# Editing a nanobody against sigma-70

The target is an Actinomycetes protein described as RNA polymerase subunit sigma-70, possibly a single domain of it. The nanobody's site is mostly helical, with some loop residues, and mixes hydrophobic side chains with charged ones.

Target sequence: MSERVDLGGVTQEAGDISDPAAGLRAVARLRQVTEAIELRQVEAALETGMSWADIAGCLGVSRQAVHKKYRSRVRPELVRGRSKA

Starting nanobody: EVQLVESGGGVVQPGGSLRLSCAASGFTSDLDIMYWYRQAAGIERELIASILLEVFTQYADSVKGRFTISRDNSENTMYLQMNSLRAEDTGLYYCVKKDYVPGGLPPPANYIHWGQGTLVTVSS

Modelled complex:
Amino acid sequence: MSERVDLGGVTQEAGDISDPAAGLRAVARLRQVTEAIELRQVEAALETGMSWADIAGCLGVSRQAVHKKYRSRVRPELVRGRSKA
Amino acid sequence: EVQLVESGGGVVQPGGSLRLSCAASGFTSDLDIMYWYRQAAGIERELIASILLEVFTQYADSVKGRFTISRDNSENTMYLQMNSLRAEDTGLYYCVKKDYVPGGLPPPANYIHWGQGTLVTVSS
Repeated sequence: MSERVDLGGVTQEAGDISDPAAGLRAVARLRQVTEAIELRQVEAALETGMSWADIAGCLGVSRQAVHKKYRSRVRPELVRGRSKA
Repeated sequence: EVQLVESGGGVVQPGGSLRLSCAASGFTSDLDIMYWYRQAAGIERELIASILLEVFTQYADSVKGRFTISRDNSENTMYLQMNSLRAEDTGLYYCVKKDYVPGGLPPPANYIHWGQGTLVTVSS
């Protein structure tokens, strides 16, 4: 089943505390959207030759955290043949 | 089971246009990333375009300005409009879908799906 995303509407719902249950659902939806967008950025970064350390620096997290999260999620050709060093 | 069926390939003269379609069946999400790859004879598959959320698009330099990827999530269909076709665009064009996997979950083995391809031949 396809689920359509309205970023403007979801962002507005997430900031509205008048119905906390609805707000929390919107926050969860925003997290999912951000994860999908972040994956695309990580793939693009790898494609331009950025290291996992470079990517981690941009995202404000540890290299180990970004590597663990994304090494199995990015397109396989982006990690195939990369140096162990 | 997710299935991807490409259509719209054919024979066209240089400078011509084709529109490819990829119909997805099975589970889909707007958060899935979709791609077009192509493969010419004797060459490795090349990523030529990708799309997320109907708006975040990427193109290989070799097709930028000539090809347009789009996605209609209401019909579970992705398109590739190919204009100003050249002989080097000849190849087998694949639709690819990567399922969205929530953070903290390992991707299942079959989260990337490939269609069987549609042949595009550009010849005079």

All structures and binding effects here are computed rather than measured, so they may be mistaken. Each variant is built on the incumbent, the best design so far, and its edits carry forward only if it scores higher. Edited positions always belong to the nanobody, whose binding loops are CDR1, CDR2 and CDR3.

## T to N at position 28, L to V at position 53

T28 in CDR1 has no stable partner, while L53 in CDR2 rests on the target's V5. What happens with an amide at one and a shorter side chain at the other?

Predicted binding is weaker, and the variant cannot be placed reliably on the target. Valine may be too short to cover V5, though either edit could be responsible.

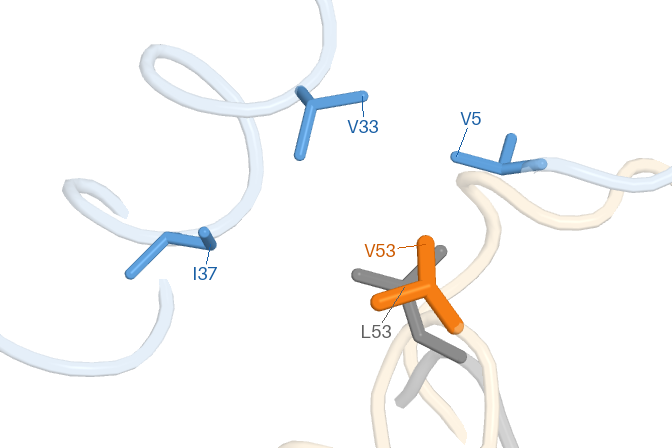
L to V at position 53, with the old side chain in gray, the new in orange, and target residues V5, V33 and I37 in blue. Here and below, any dashes link polar atoms that lie close in one sampled model; a bond that most other predictions lack is treated as absent in the text.

## Y to L at position 35

Y35 in CDR1 hydrogen-bonds to the target's E43 and lies against its R75. Can leucine take over?

The variant scores below the incumbent, with no dependable pose. Leucine has neither a hydroxyl for the glutamate nor a flat ring for the arginine, which probably explains the loss.

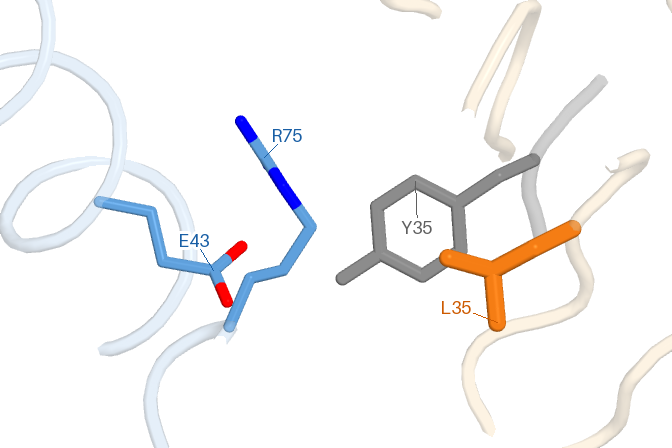
Y to L at position 35, beside target residues E43 and R75.

## Q to S at position 58

Q58 in CDR2 forms a hydrogen bond with the target's E47. How does a shorter polar residue fare?

It brings a predicted gain, and S58 joins the incumbent. Serine bonds to the target's R40 instead. A small hydroxyl-bearing side chain may fit more comfortably beside this arginine, which several other CDR2 residues already surround.

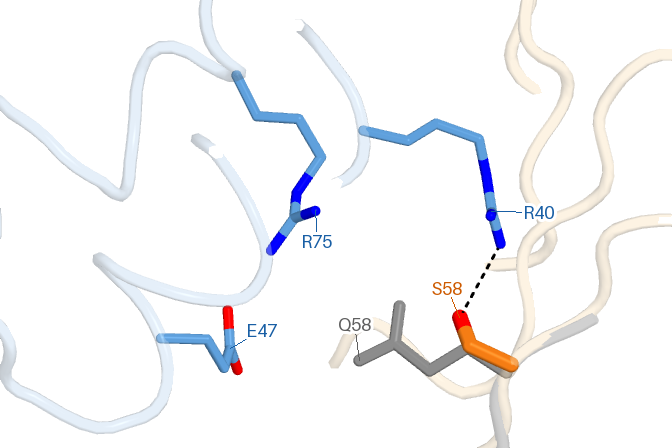
Q to S at position 58, with target residues R40, E47 and R75.

## Y to I at position 35

Could isoleucine, which branches close to the backbone, replace the tyrosine that touches the target's E43 and R75?

The predicted effect is negative, and the binding pose is uncertain. Since leucine also loses, hydrophobic bulk alone seems insufficient between these charged residues.

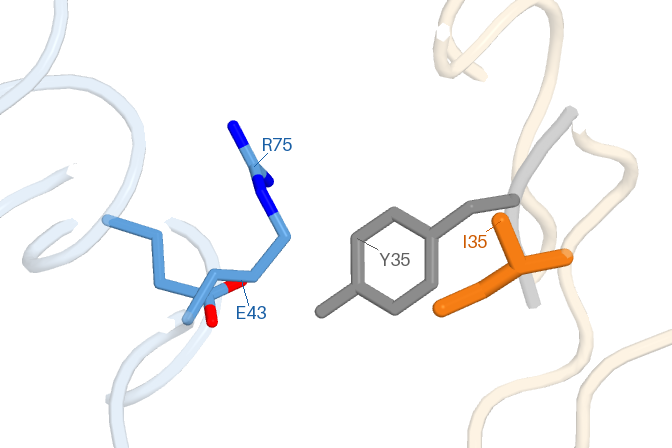
Y to I at position 35, beside target residues E43 and R75.

## L to N at position 52, V to W at position 101

L52 in CDR2 nestles against the target's A36, I37 and R40, while V101 in CDR3 makes a backbone hydrogen bond to its R73. What if the first turns polar and the second grows large?

Predicted binding is far weaker, and no convincing complex emerges. Asparagine may suit the hydrophobic patch poorly, or tryptophan may crowd CDR3; the two effects cannot be separated.

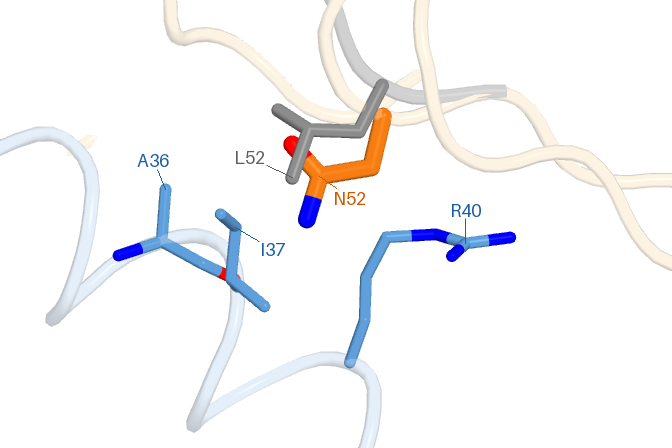
L to N at position 52, laid onto the earlier design's pose, with target residues A36, I37 and R40.

## D to W at position 30

D30 in CDR1 only grazes the target's E3 and R29. What does a large aromatic ring do here?

The result is a predicted loss, without a trustworthy pose. Tryptophan gives up a negative charge near R29, and even a loose attraction to that arginine may be worth more than added bulk.

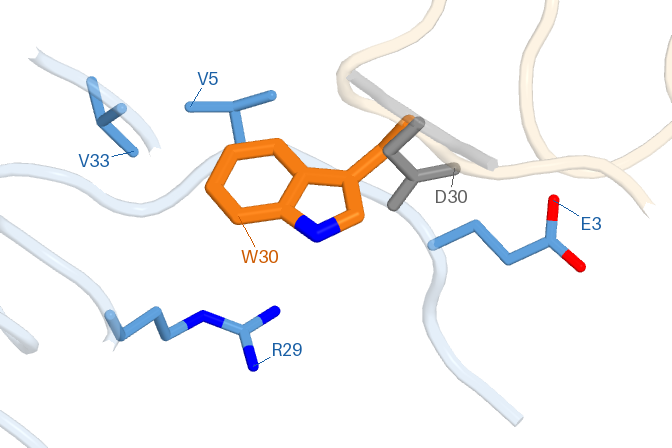
D to W at position 30, among target residues E3, V5, R29 and V33.

## P to V at position 107

P107 in CDR3 leans on the target's S72. How does valine compare with proline's rigid ring?

The variant scores above the incumbent and replaces it. V107 sits against the target's R73. Elsewhere, the nanobody's Y100 gains packing against target E35, and its Y111 bonds to the backbone of target V74. Releasing proline's constraint may let the loop settle more closely.

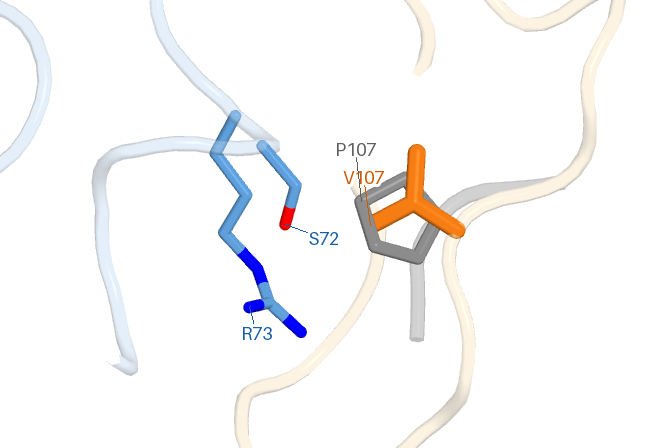
P to V at position 107, with target residues S72 and R73.

## L to D at position 53

Can negatively charged aspartate stand in for the leucine that rests on the target's V5?

Predicted binding is weaker. D53 still reaches V5, but the nanobody loses hydrogen bonds from T57's backbone to target R40 and from Y111 to the backbone of target V74. A carboxylate is probably costly against a nonpolar surface, where it sheds water without finding a polar partner.

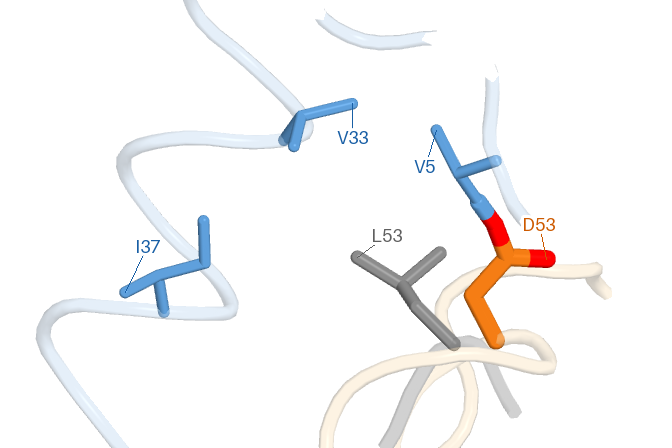
L to D at position 53, near target residues V5, V33 and I37.

## K to L at position 98, V to I at position 101

In CDR3, K98 forms a salt bridge with the target's E43 and bonds to the backbone of its R73. V101 makes a backbone hydrogen bond to that same arginine. What comes of removing the charge and slightly enlarging the valine?

Predicted binding is stronger, and both edits carry forward. L98 meets target L39, and I101 keeps the backbone bond. The nanobody's Y111 and I112 gain packing against target P76 and R75, respectively. Hydrophobic contact may be worth more here than a salt bridge whose charges must shed water, although neither edit is tested alone.

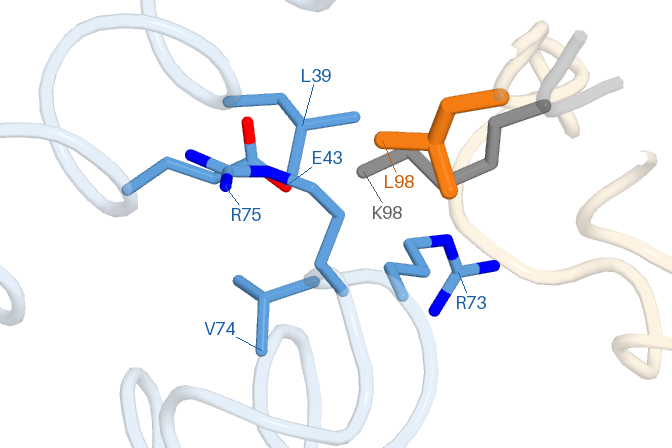
K to L at position 98, with target residues L39, E43, R73, V74 and R75.

## Y to H at position 35, F to N at position 56

Y35 now hydrogen-bonds to the target's E43 and R75. F56 in CDR2 covers target I37 and bonds through its backbone to target R40. Can smaller polar residues do these jobs?

The predicted loss is large, and the pose is unresolved. Histidine may fall short of tyrosine's partners, while asparagine offers I37 little hydrophobic surface. Either or both could matter.

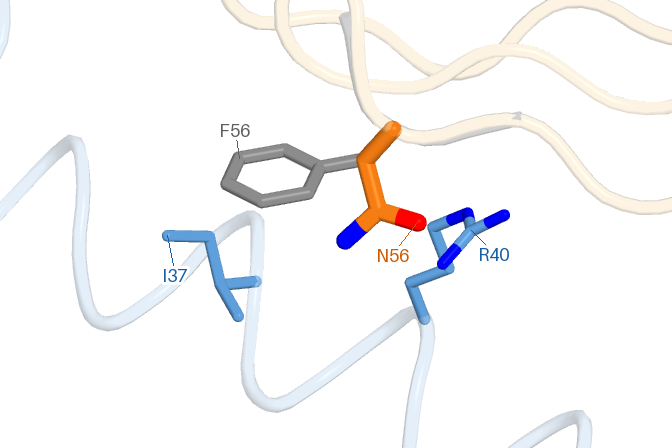
F to N at position 56, laid onto the earlier design's pose, with target residues I37 and R40.

## E to W at position 54

E54 in CDR2 lies along the target's R4. Does tryptophan's broad ring make a difference?

Predicted binding is essentially unchanged, so the incumbent keeps E54. W54 touches target R4 and V5, while the salt bridge between nanobody D30 and target R29 disappears. These changes may offset each other.

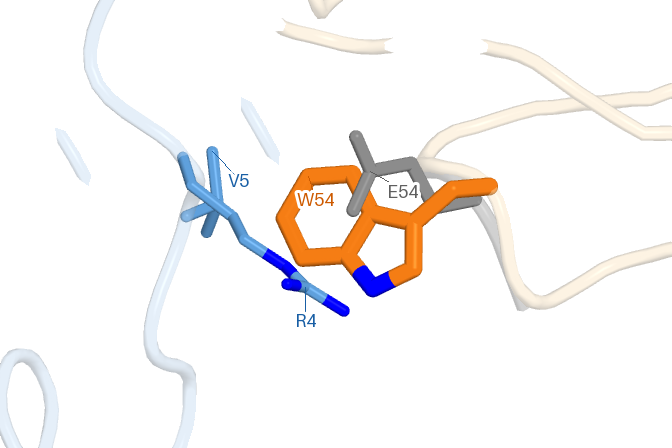
E to W at position 54, beside target residues R4 and V5.

## I to M at position 33, V to Y at position 107

I33 in CDR1 presses against the target's L39 and R40, and V107 against its R73. What do longer side chains bring?

Together they score below the incumbent. M33 retains R40 but loses L39, Y107 touches target S72 and R73, and nanobody E54 gains a hydrogen bond to target S2. The lost hydrophobic contact may outweigh the additions, though tyrosine could carry its own cost.

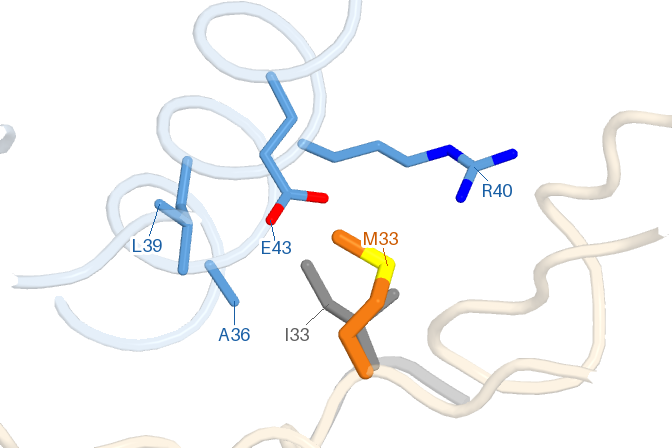
I to M at position 33, with target residues A36, L39, R40 and E43.

## S to G at position 58

In the current incumbent, S58 only brushes the target's R40. What happens without its side chain?

The predicted effect is strongly negative, and the nanobody has no reliable placement. So faint a contact does not explain a loss this large. Glycine's flexibility might unsettle the neighboring stretch of CDR2 that holds R40.

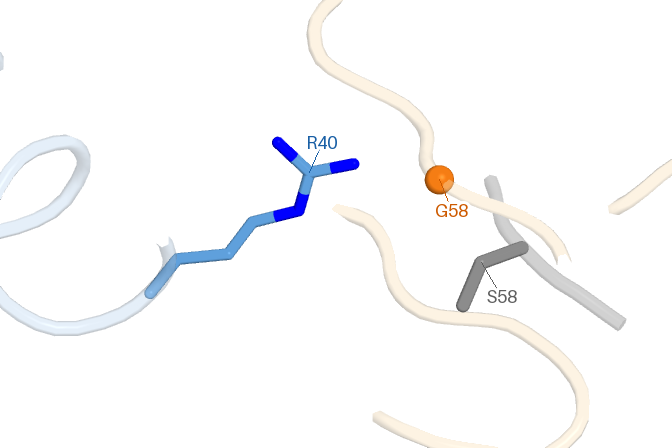
S to G at position 58, beside target residue R40.

## D to R at position 30, L to I at position 53

D30 now forms a salt bridge with the target's R29, and L53 still contacts its V5. How does a charge reversal combine with a change in branching?

The variant scores far below the incumbent, leaving its pose in doubt. Repulsion between the new arginine and target R29 is a plausible cause, but isoleucine may also fit V5 less well.

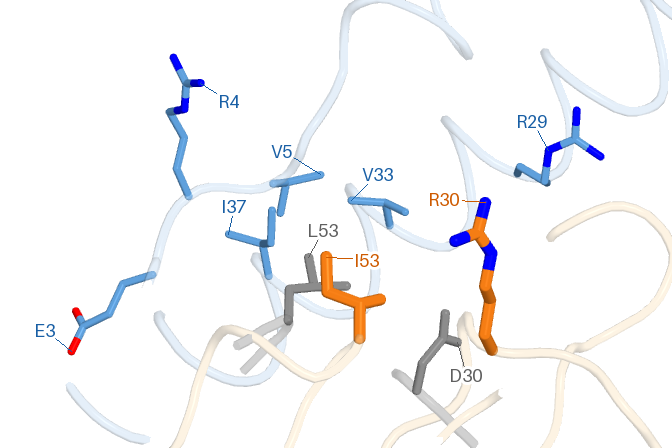
D to R at position 30 and L to I at position 53, with target residues including V5 and R29.

## T to Y at position 28, I to L at position 112

T28 makes no lasting contact, while I112 in CDR3 touches the target's R75 and P76. What follows from adding a ring at one and moving a branch at the other?

The predicted effect is positive, making this variant the incumbent. Y28 also lacks a stable partner, and L112 keeps only P76. The contacts do not account for the gain or show which edit supplies it.

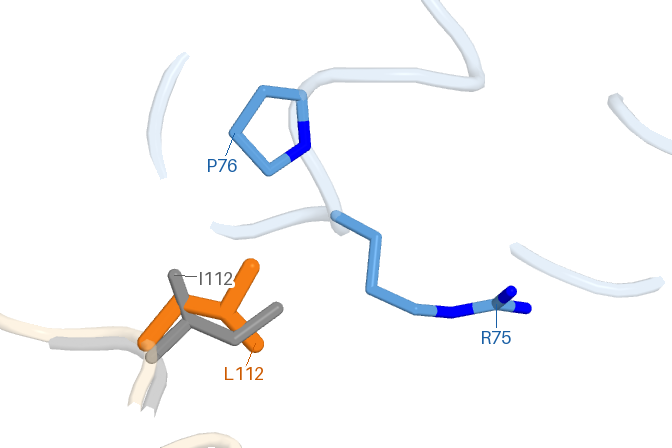
I to L at position 112, with target residues R75 and P76.

## L to G at position 53, F to Q at position 56

L53 and F56 cover the target's V5 and I37, and F56's backbone bonds to target R40. Can glycine and glutamine serve instead?

Predicted binding is much weaker, with no credible pose. Stripping hydrophobic surface from CDR2 is a likely reason, consistent with the other variants at these positions, though each edit's share is unknown.

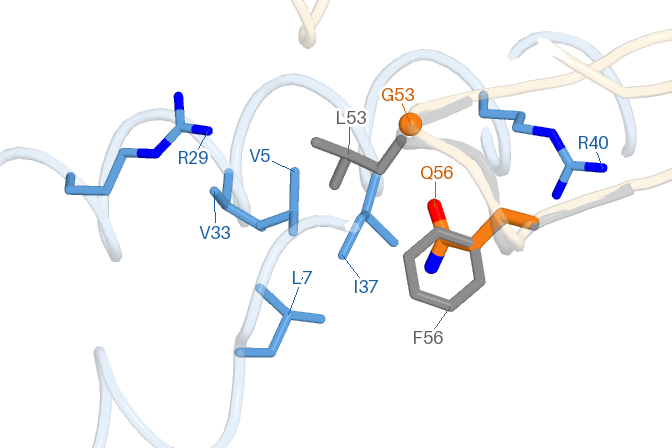
L to G at position 53 and F to Q at position 56, laid onto the earlier design's pose, with target residues including V5, I37 and R40.

## L to Y at position 52, G to Y at position 104

L52 fits against the target's A36, I37 and R40, while G104 in CDR3 skims its R73. How does tyrosine fare at both positions?

The pair gives a predicted loss. Y52 keeps I37 and R40 but loses A36, and Y104 finds no steady partner. The nanobody's Y37, L53 and G103 gain contacts, yet its F56 leaves target I37, and F56 and T57 lose their backbone bonds to target R40. The larger ring at 52 may displace its neighbors, although replacing glycine could also strain CDR3.

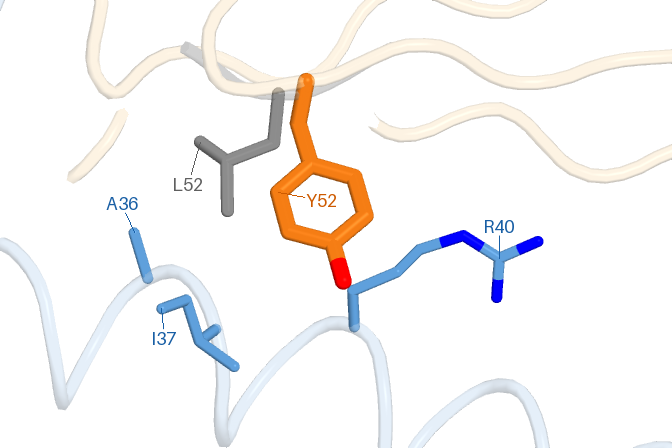
L to Y at position 52, with target residues A36, I37 and R40.

## S to T at position 50, L to R at position 98

S50 in CDR2 hydrogen-bonds to the target's R40, and L98 rests against its L39. What do an extra methyl group and a positive charge change?

Predicted binding is far weaker. T50 hardly reaches R40. R98 touches target L39 and R73 and bonds to R73's backbone, but brings their positive charges close together. Nanobody Y35 and T57 lose bonds to target R75 and R40, and Y100 loses packing against target E35. Charge repulsion and a disturbed hold on R40 may both contribute.

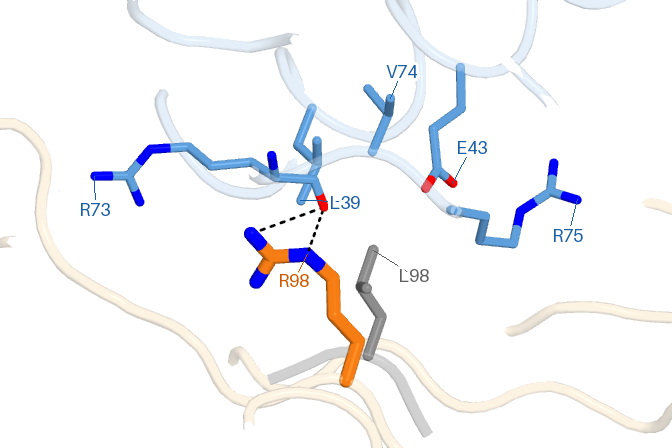
L to R at position 98, with target residues L39, E43, R73, V74 and R75.

## The final design

The best design is the variant that introduces Y28 and L112, and it also carries S58, L98, I101 and V107. It scores far above the starting nanobody, and its interface is predicted with moderate confidence.

Final sequence: EVQLVESGGGVVQPGGSLRLSCAASGFYSDLDIMYWYRQAAGIERELIASILLEVFTSYADSVKGRFTISRDNSENTMYLQMNSLRAEDTGLYYCVKLDYIPGGLPVPANYLHWGQGTLVTVSS

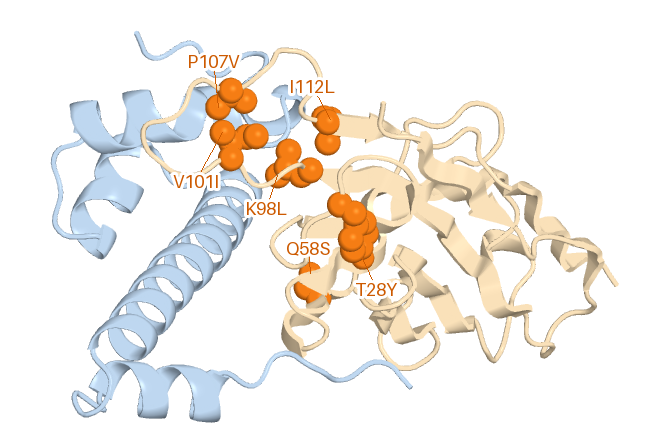
The final complex, with the target in pale blue, the nanobody in pale orange, and side chains that differ from the start as orange spheres.

## What this target wants from a binder

The predictions favor well-fitted hydrophobic side chains over the target's V5, V33, A36, I37 and L39, supplied by the nanobody's L31, I33, L52, L53, F56 and L98. In CDR3, they favor valine over proline at 107, beside target R73, which the loop also holds through backbone hydrogen bonds. Nanobody Y111 and L112 cover target P76.

Around this packing, the favored design gives the target's charges polar partners: aspartate at 30 for R29, tyrosine at 35 for E43 and R75, and serines at 50 and 58 near R40, which the CDR2 backbone also binds.

Single edits argue against aliphatic residues at 35, aspartate at 53, tryptophan at 30 and glycine at 58. Paired edits suggest, less firmly, avoiding polar replacements at 52 and 56, extra bulk at 52, and arginine at 30 or 98, where the target already presents arginines of its own.